Engineer: The surface our minibinder covers on fatty acid-binding protein is made of two helical stretches and the strand and loops between them.

The target sequence is MSLKVDGFTSSIIFDVIRDGLNDPSQAKQKAESIKKANAIIVFNLKNKAGKTESWYLDLKNDGDVGKGNKSPKGDADIQLTLSDDHFQQLVEGKANAQRLFMTGKLKVKGNVMKAAAIEGILKNAQNNL

The 88-residue starting binder is SEEIEEDIEELIELAKRLYGPEMAKELEEYLKSESPNLSEERLKNIMMGILILSDNPSAKRFAEKIAGMSPEEKRKAVREFLKKLEAQ

Computed backbone of the complex, before any changes:
């Protein structure tokens, strides 16, 4: 089942991330990502209609991604909140996390030290597009 | 309060040194728009984000060093860090 949600154009990236995590030829890269991130990350996206949807990325336990505001294995270590449009721009390389954060368009809650892992996650996903 | 205003000034200077004057100006505008809702804890989280998201490896190491410090200890450490950045 696709992780994409209608009205959230950027949400297709979660299918890309899942495909990479499930690719046996990338098992070493998956293990390295879990070791480096060691975090459960939640993405809260808001669309233009005012709806909010959440996806979890579990890079702490087993390299899992899905819909929801927590992993089946635990609660988020860090939550990221931003608009669907800004997340799309970030995925496309048309915006960067530093600028979105500095202008209040990317809100970070929880263990902010885990925010550094996000650049690597998005860069890997962009390379697989 | 005076401590909140001093913290804001330090955040803007830190952003200026790590990201440049344009980014510092955008942060200043954002913080002014949020002023009634700025708390010591919120400013601490913003400061940690400024450091950990930076391309400067020293800023990332500094963030890790101070993560467990009290707000007052962080203020002192940040002032010393800013002096190091000014010397460069």

How do they meet?

Analyst: Binder helices 1 and 2 lie against target residues from Gln98 to Gly104, while helix 3 reaches from the target's Phe101 and Met102 to Val112 and Met113. Helix 4 also meets Met113. All structures and binding outcomes here are computed estimates, and none has been measured.

Engineer: Each round changes the incumbent, the best binder so far. What does p.Ile52Val do in helix 3?

Analyst: Predicted binding is essentially unchanged, so Ile52 stays. The smaller valine keeps isoleucine's contact with target Met113 and adds Ala116, while binder Leu53 picks up target Ala97, with no net benefit.

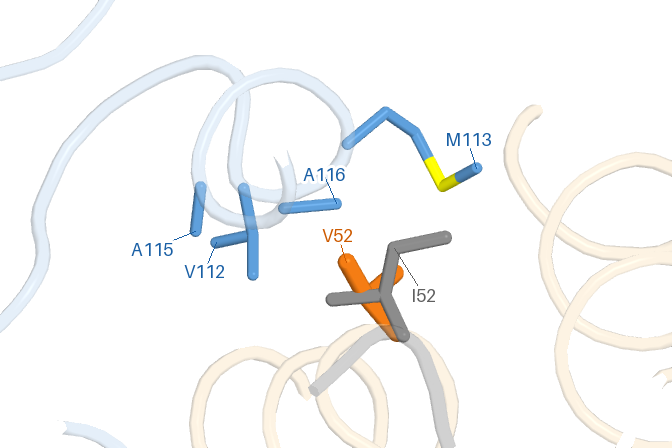
The p.Ile52Val change, old side chain gray and new orange, with target Val112, Met113, Ala115 and Ala116 in blue. Throughout, dashed lines are the polar contacts of just the one model drawn; the text goes by what most predictions agree on, which may be fewer bonds.

Engineer: And p.Ile52Tyr?

Analyst: That is expected to reduce affinity. Tyrosine meets target Met113 and Ala116, just as valine does, so the contacts don't explain it. A bulky polar ring may suit this nonpolar patch less well.

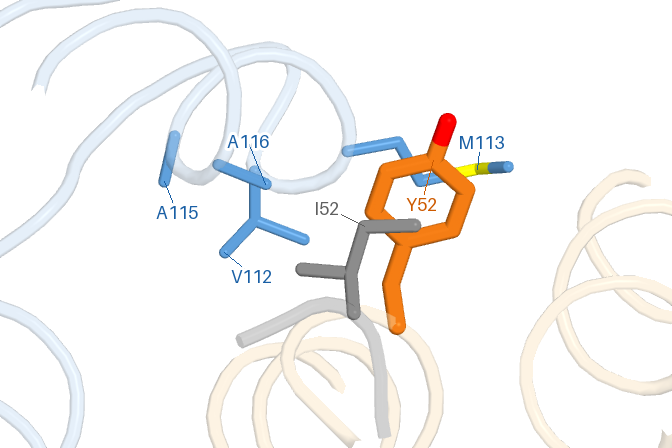
The p.Ile52Tyr change beside target Val112, Met113, Ala115 and Ala116.

Engineer: What about p.Gly49Tyr, in the same helix?

Analyst: It is a large predicted loss. Gly49 only grazes target Phe101 and Val112, and with tyrosine the binder cannot be placed reliably. Having no side chain there probably lets the helix approach closely.

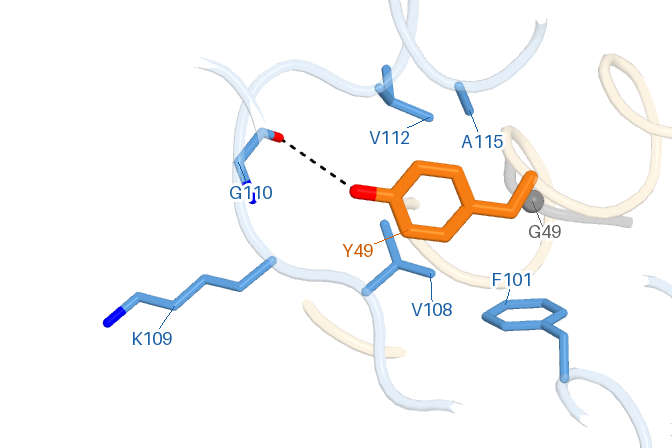
The p.Gly49Tyr change with target Phe101, Val108, Gly110 and Val112.

Engineer: In helix 2, how does p.Met23Gln fare?

Analyst: The modelled interface deteriorates sharply. Met23 rests against target Arg99 and Met102, whereas glutamine leaves the bound arrangement uncertain. The two are similar in length, so the polar amide is a plausible cause.

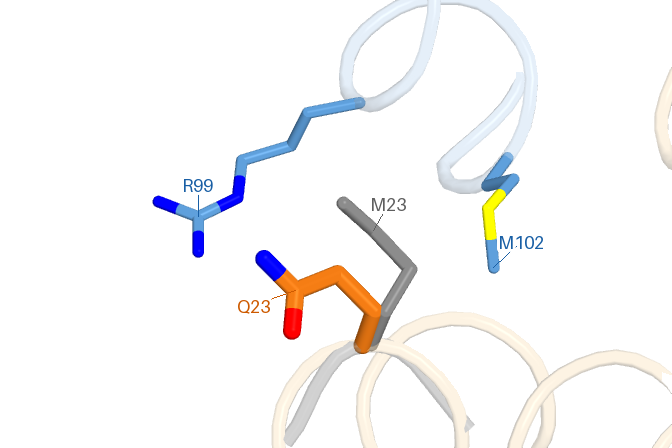
The p.Met23Gln change beside target Arg99 and Met102.

Engineer: And p.Met23Val?

Analyst: This binder is far less likely to bind, by the model. No dependable complex emerges. Valine is nonpolar but short and branched, which suggests that fitting against target Arg99 and Met102 also takes methionine's reach or flexibility.

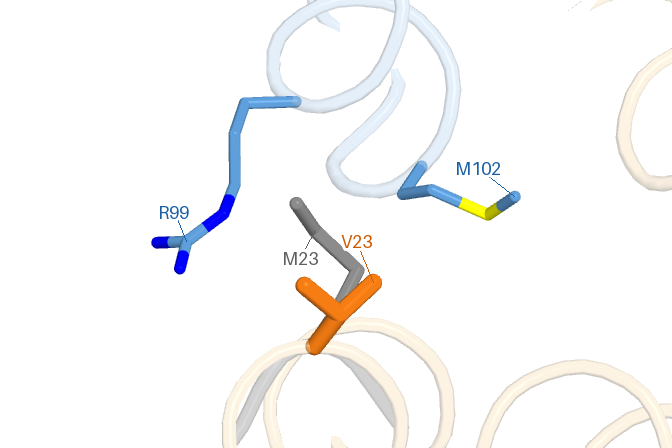
The p.Met23Val change beside target Arg99 and Met102.

Engineer: What happens with p.Tyr30Asn, p.Asn45Trp and p.Ile46Leu together?

Analyst: They are predicted to impair binding severely. In the incumbent, Tyr30 in helix 2 covers target Thr103 and Gly104. In helix 3, Asn45 brushes target Phe101 and Val112, and Ile46 brushes Phe101. The variant has no trustworthy placement, and no single change can be blamed.

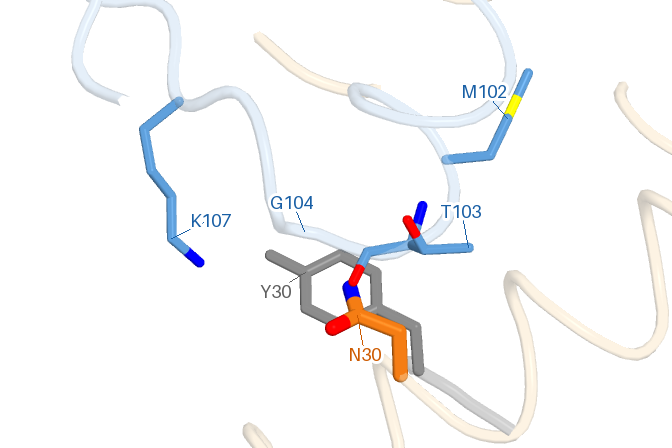
The p.Tyr30Asn change with target Met102, Thr103, Gly104 and Lys107.

Engineer: And p.Leu18Tyr, p.Tyr30Leu and p.Ile46Leu?

Analyst: Another large predicted loss. Leu30 keeps target Gly104 but loses Thr103, while binder position 18, in helix 1, has no lasting contact either way. Leu46 settles against target Phe101, and binder Glu34 gains a salt bridge to target Lys107, so the contacts hardly explain the drop.

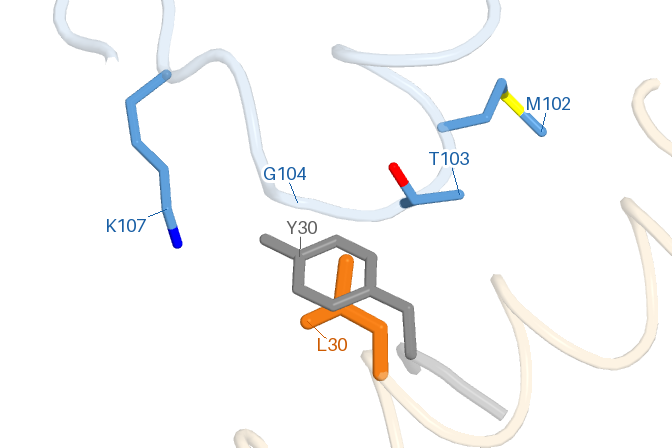
The p.Tyr30Leu change with target Met102, Thr103, Gly104 and Lys107.

Engineer: What does p.Tyr30Leu do alone?

Analyst: Expected affinity stays about level, and the starting design remains the incumbent. Leucine covers target Thr103 and Gly104 as tyrosine does, so the ring seems dispensable. The previous round's loss therefore probably involves its other changes, separately or in combination.

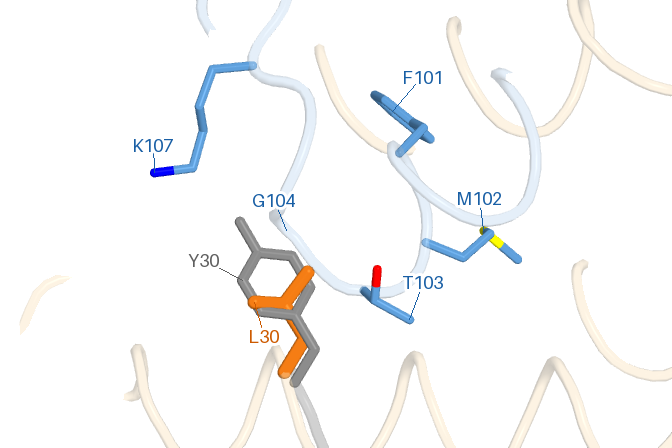
The p.Tyr30Leu change with target Phe101, Met102, Thr103, Gly104 and Lys107.

Engineer: How about p.Leu27Ala, a turn away in helix 2?

Analyst: It is predicted to impair binding. Alanine still touches target Met102, but its methyl group probably buries less of that nonpolar side chain than leucine does.

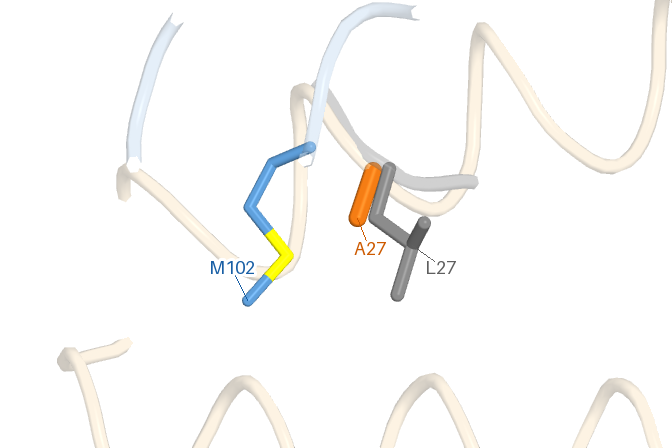
The p.Leu27Ala change beside target Met102.

Engineer: And p.Ile50Tyr in helix 3?

Analyst: The modelled interface deteriorates greatly. Ile50 also lies against target Met102, and with tyrosine no convincing binding position appears. The larger ring may overfill the space between the proteins.

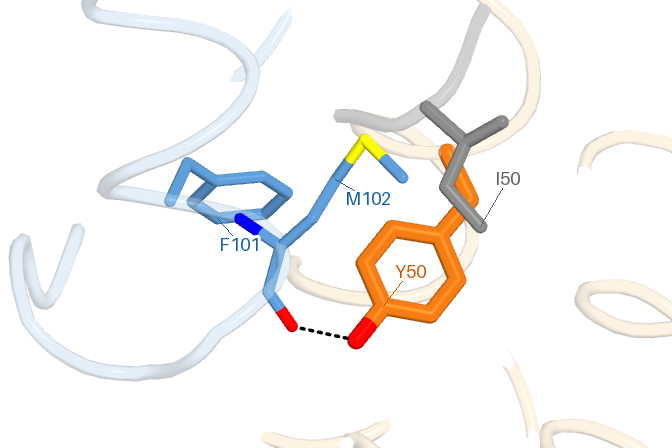
The p.Ile50Tyr change beside target Phe101 and Met102.

Engineer: What about p.Met48Leu, in the same helix?

Analyst: It is a large predicted gain and becomes the incumbent. Met48 contacts target Val112, while leucine contacts both Val112 and Met113. Binder Leu53 also gains target Ala97. A compact, less flexible hydrophobic side chain may seat the helix better here.

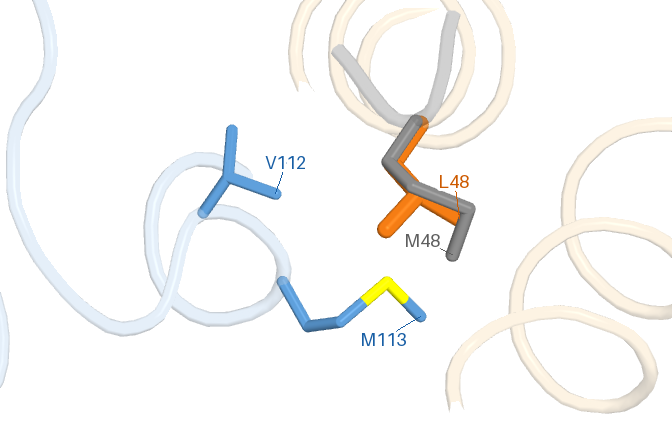
The p.Met48Leu change beside target Val112 and Met113.

Engineer: With Leu48 carried forward, what do p.Met23Ile, p.Asn45Asp and p.Lys74Arg do?

Analyst: Together they are expected to reduce affinity greatly. Ile23 retains target Arg99 and Met102, Asp45 sits more firmly on target Val112, and binder position 74, in helix 5, makes no consistent contact before or after. Contacts alone don't account for this. Branching at 23 or a charge beside nonpolar Val112 could matter, but neither is isolated.

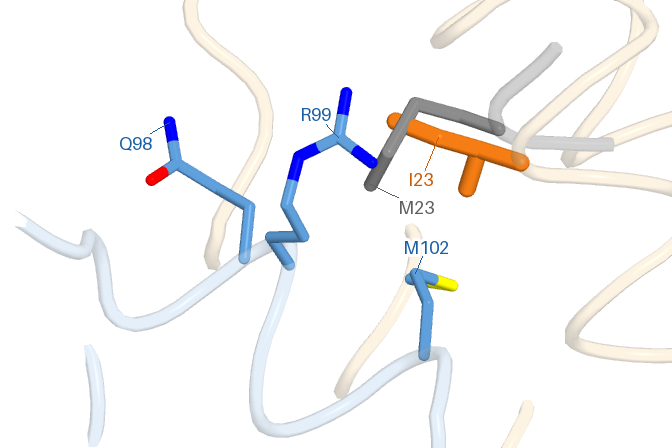
The p.Met23Ile change with target Gln98, Arg99 and Met102.

Engineer: And p.Met23Phe, p.Leu48Glu and p.Lys60Arg?

Analyst: By the model, that design is much less likely to bind. Its placement is unresolved. Glutamate puts a charge where Leu48 meets target Val112 and Met113, and phenylalanine puts a rigid ring where Met23 meets target Arg99 and Met102. Either could contribute, while binder Lys60, in helix 4, has no stable contact to lose.

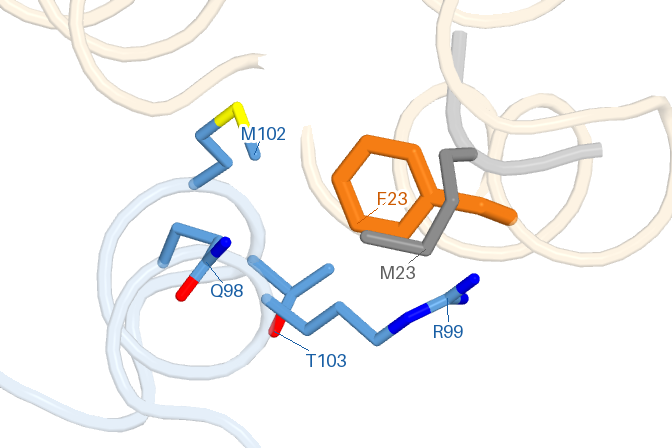
The p.Met23Phe change with target Gln98, Arg99, Met102 and Thr103.

Engineer: How do p.Tyr19Ile, p.Leu48Gly and p.Ile52Val fare?

Analyst: They bring a large predicted loss, with no reliable bound structure. In the incumbent, Tyr19 in helix 1 leans on target Gln98 and Met102, while Leu48 and Ile52 share target Met113. Glycine removes a packing side chain and may loosen the helix, though this round cannot separate the effects.

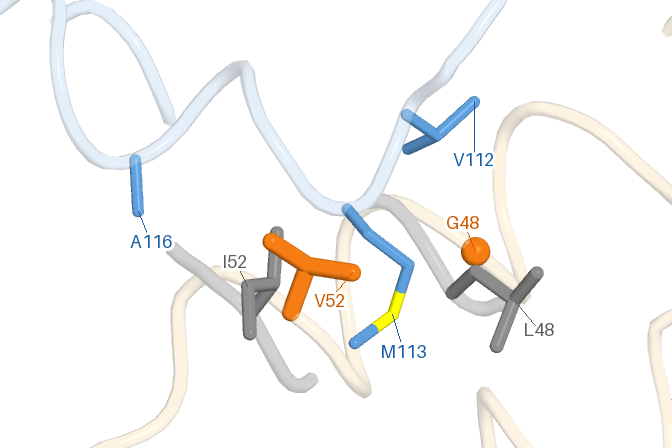
The p.Ile52Val and p.Leu48Gly changes with target Val112, Met113 and Ala116.

Engineer: What about p.Arg17Leu, p.Asn45Tyr and p.Ile52Val?

Analyst: The modelled interface improves, and all three enter the incumbent. Where Asn45 only skims the surface, Tyr45 lies against target Val108 and Val112 and hydrogen-bonds to the backbone of Gly110. Val52 keeps target Met113 and adds Ala115 and Ala116, while binder position 17, in helix 1, still has no persistent contact. Binder Leu48 and Leu53 lose target Met113 and Ala97, respectively. Tyrosine's ring and hydroxyl plausibly suit the nonpolar side chains and exposed backbone here, but its contribution is not isolated.

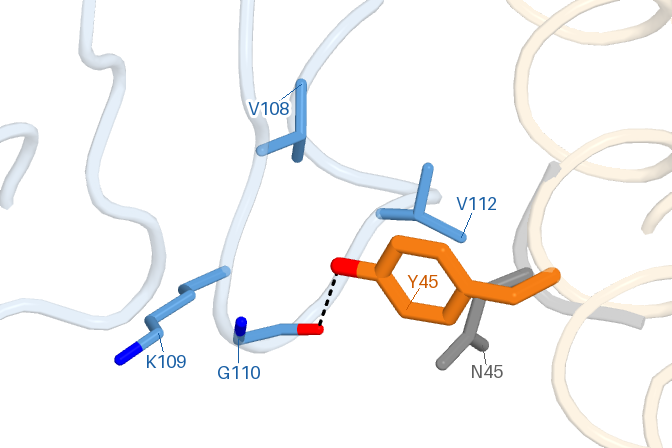
The p.Asn45Tyr change with target Val108, Lys109, Gly110 and Val112.

Engineer: And p.Leu53Tyr in helix 3?

Analyst: It is predicted to impair binding severely, so Leu53 stays. Tyrosine keeps target Phe101 and Gln98, including the backbone hydrogen bond to Gln98, but trades Ala115 for Ala97 and Ala116. Binder Val52 also loses Ala115, although Tyr45 gains a hydrogen bond to the backbone of target Val108. The ring may shift the helix out of its close fit.

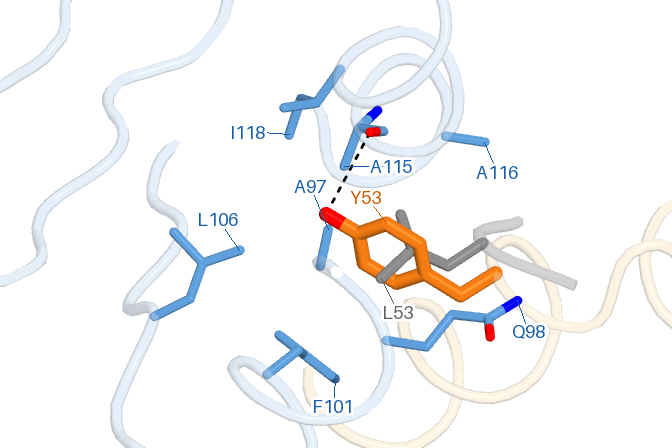
The p.Leu53Tyr change with target Ala97, Gln98, Phe101, Ala115 and Ala116.

Engineer: Which design is best overall?

Analyst: The incumbent with p.Arg17Leu, p.Asn45Tyr, p.Met48Leu and p.Ile52Val, a large predicted gain over the start.

Its sequence is SEEIEEDIEELIELAKLLYGPEMAKELEEYLKSESPNLSEERLKYIMLGILVLSDNPSAKRFAEKIAGMSPEEKRKAVREFLKKLEAQ

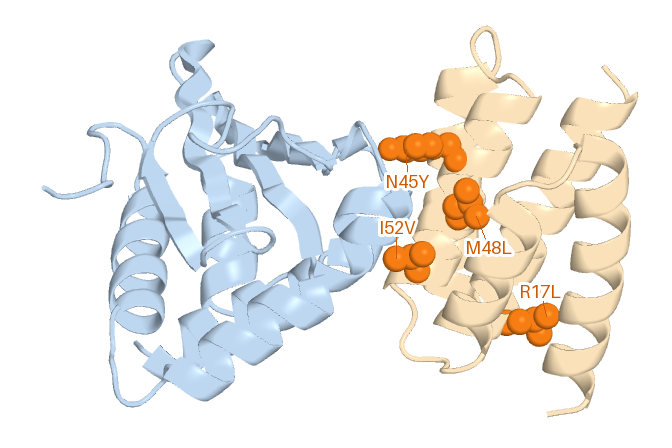
The final complex, target pale blue and binder pale orange, with side chains that differ from the start as orange spheres.

Engineer: So what does this target want from a binder?

Analyst: The predictions favor closely fitted hydrophobic packing. Around target Met102, that means binder Tyr19, a flexible methionine at 23, and aliphatic Leu27 and Ile50. Nearby, binder Glu26 forms a salt bridge with target Arg99, and position 30 accepts tyrosine or leucine.

Along target Val112 to Ala116, they favor leucine at binder positions 48 and 53 and valine or isoleucine at 52, with binder Ala63 and Glu64 also resting on target Met113. Leu48 has the clearest support as an improvement. Tyr45, reaching the target's strand and loop, is favored only as part of a combination.

They argue against tyrosine at binder positions 49, 50, 52 or 53, glutamine or valine at 23, and alanine at 27. Charge or glycine at 48 also looks risky, though that evidence comes only from combined changes.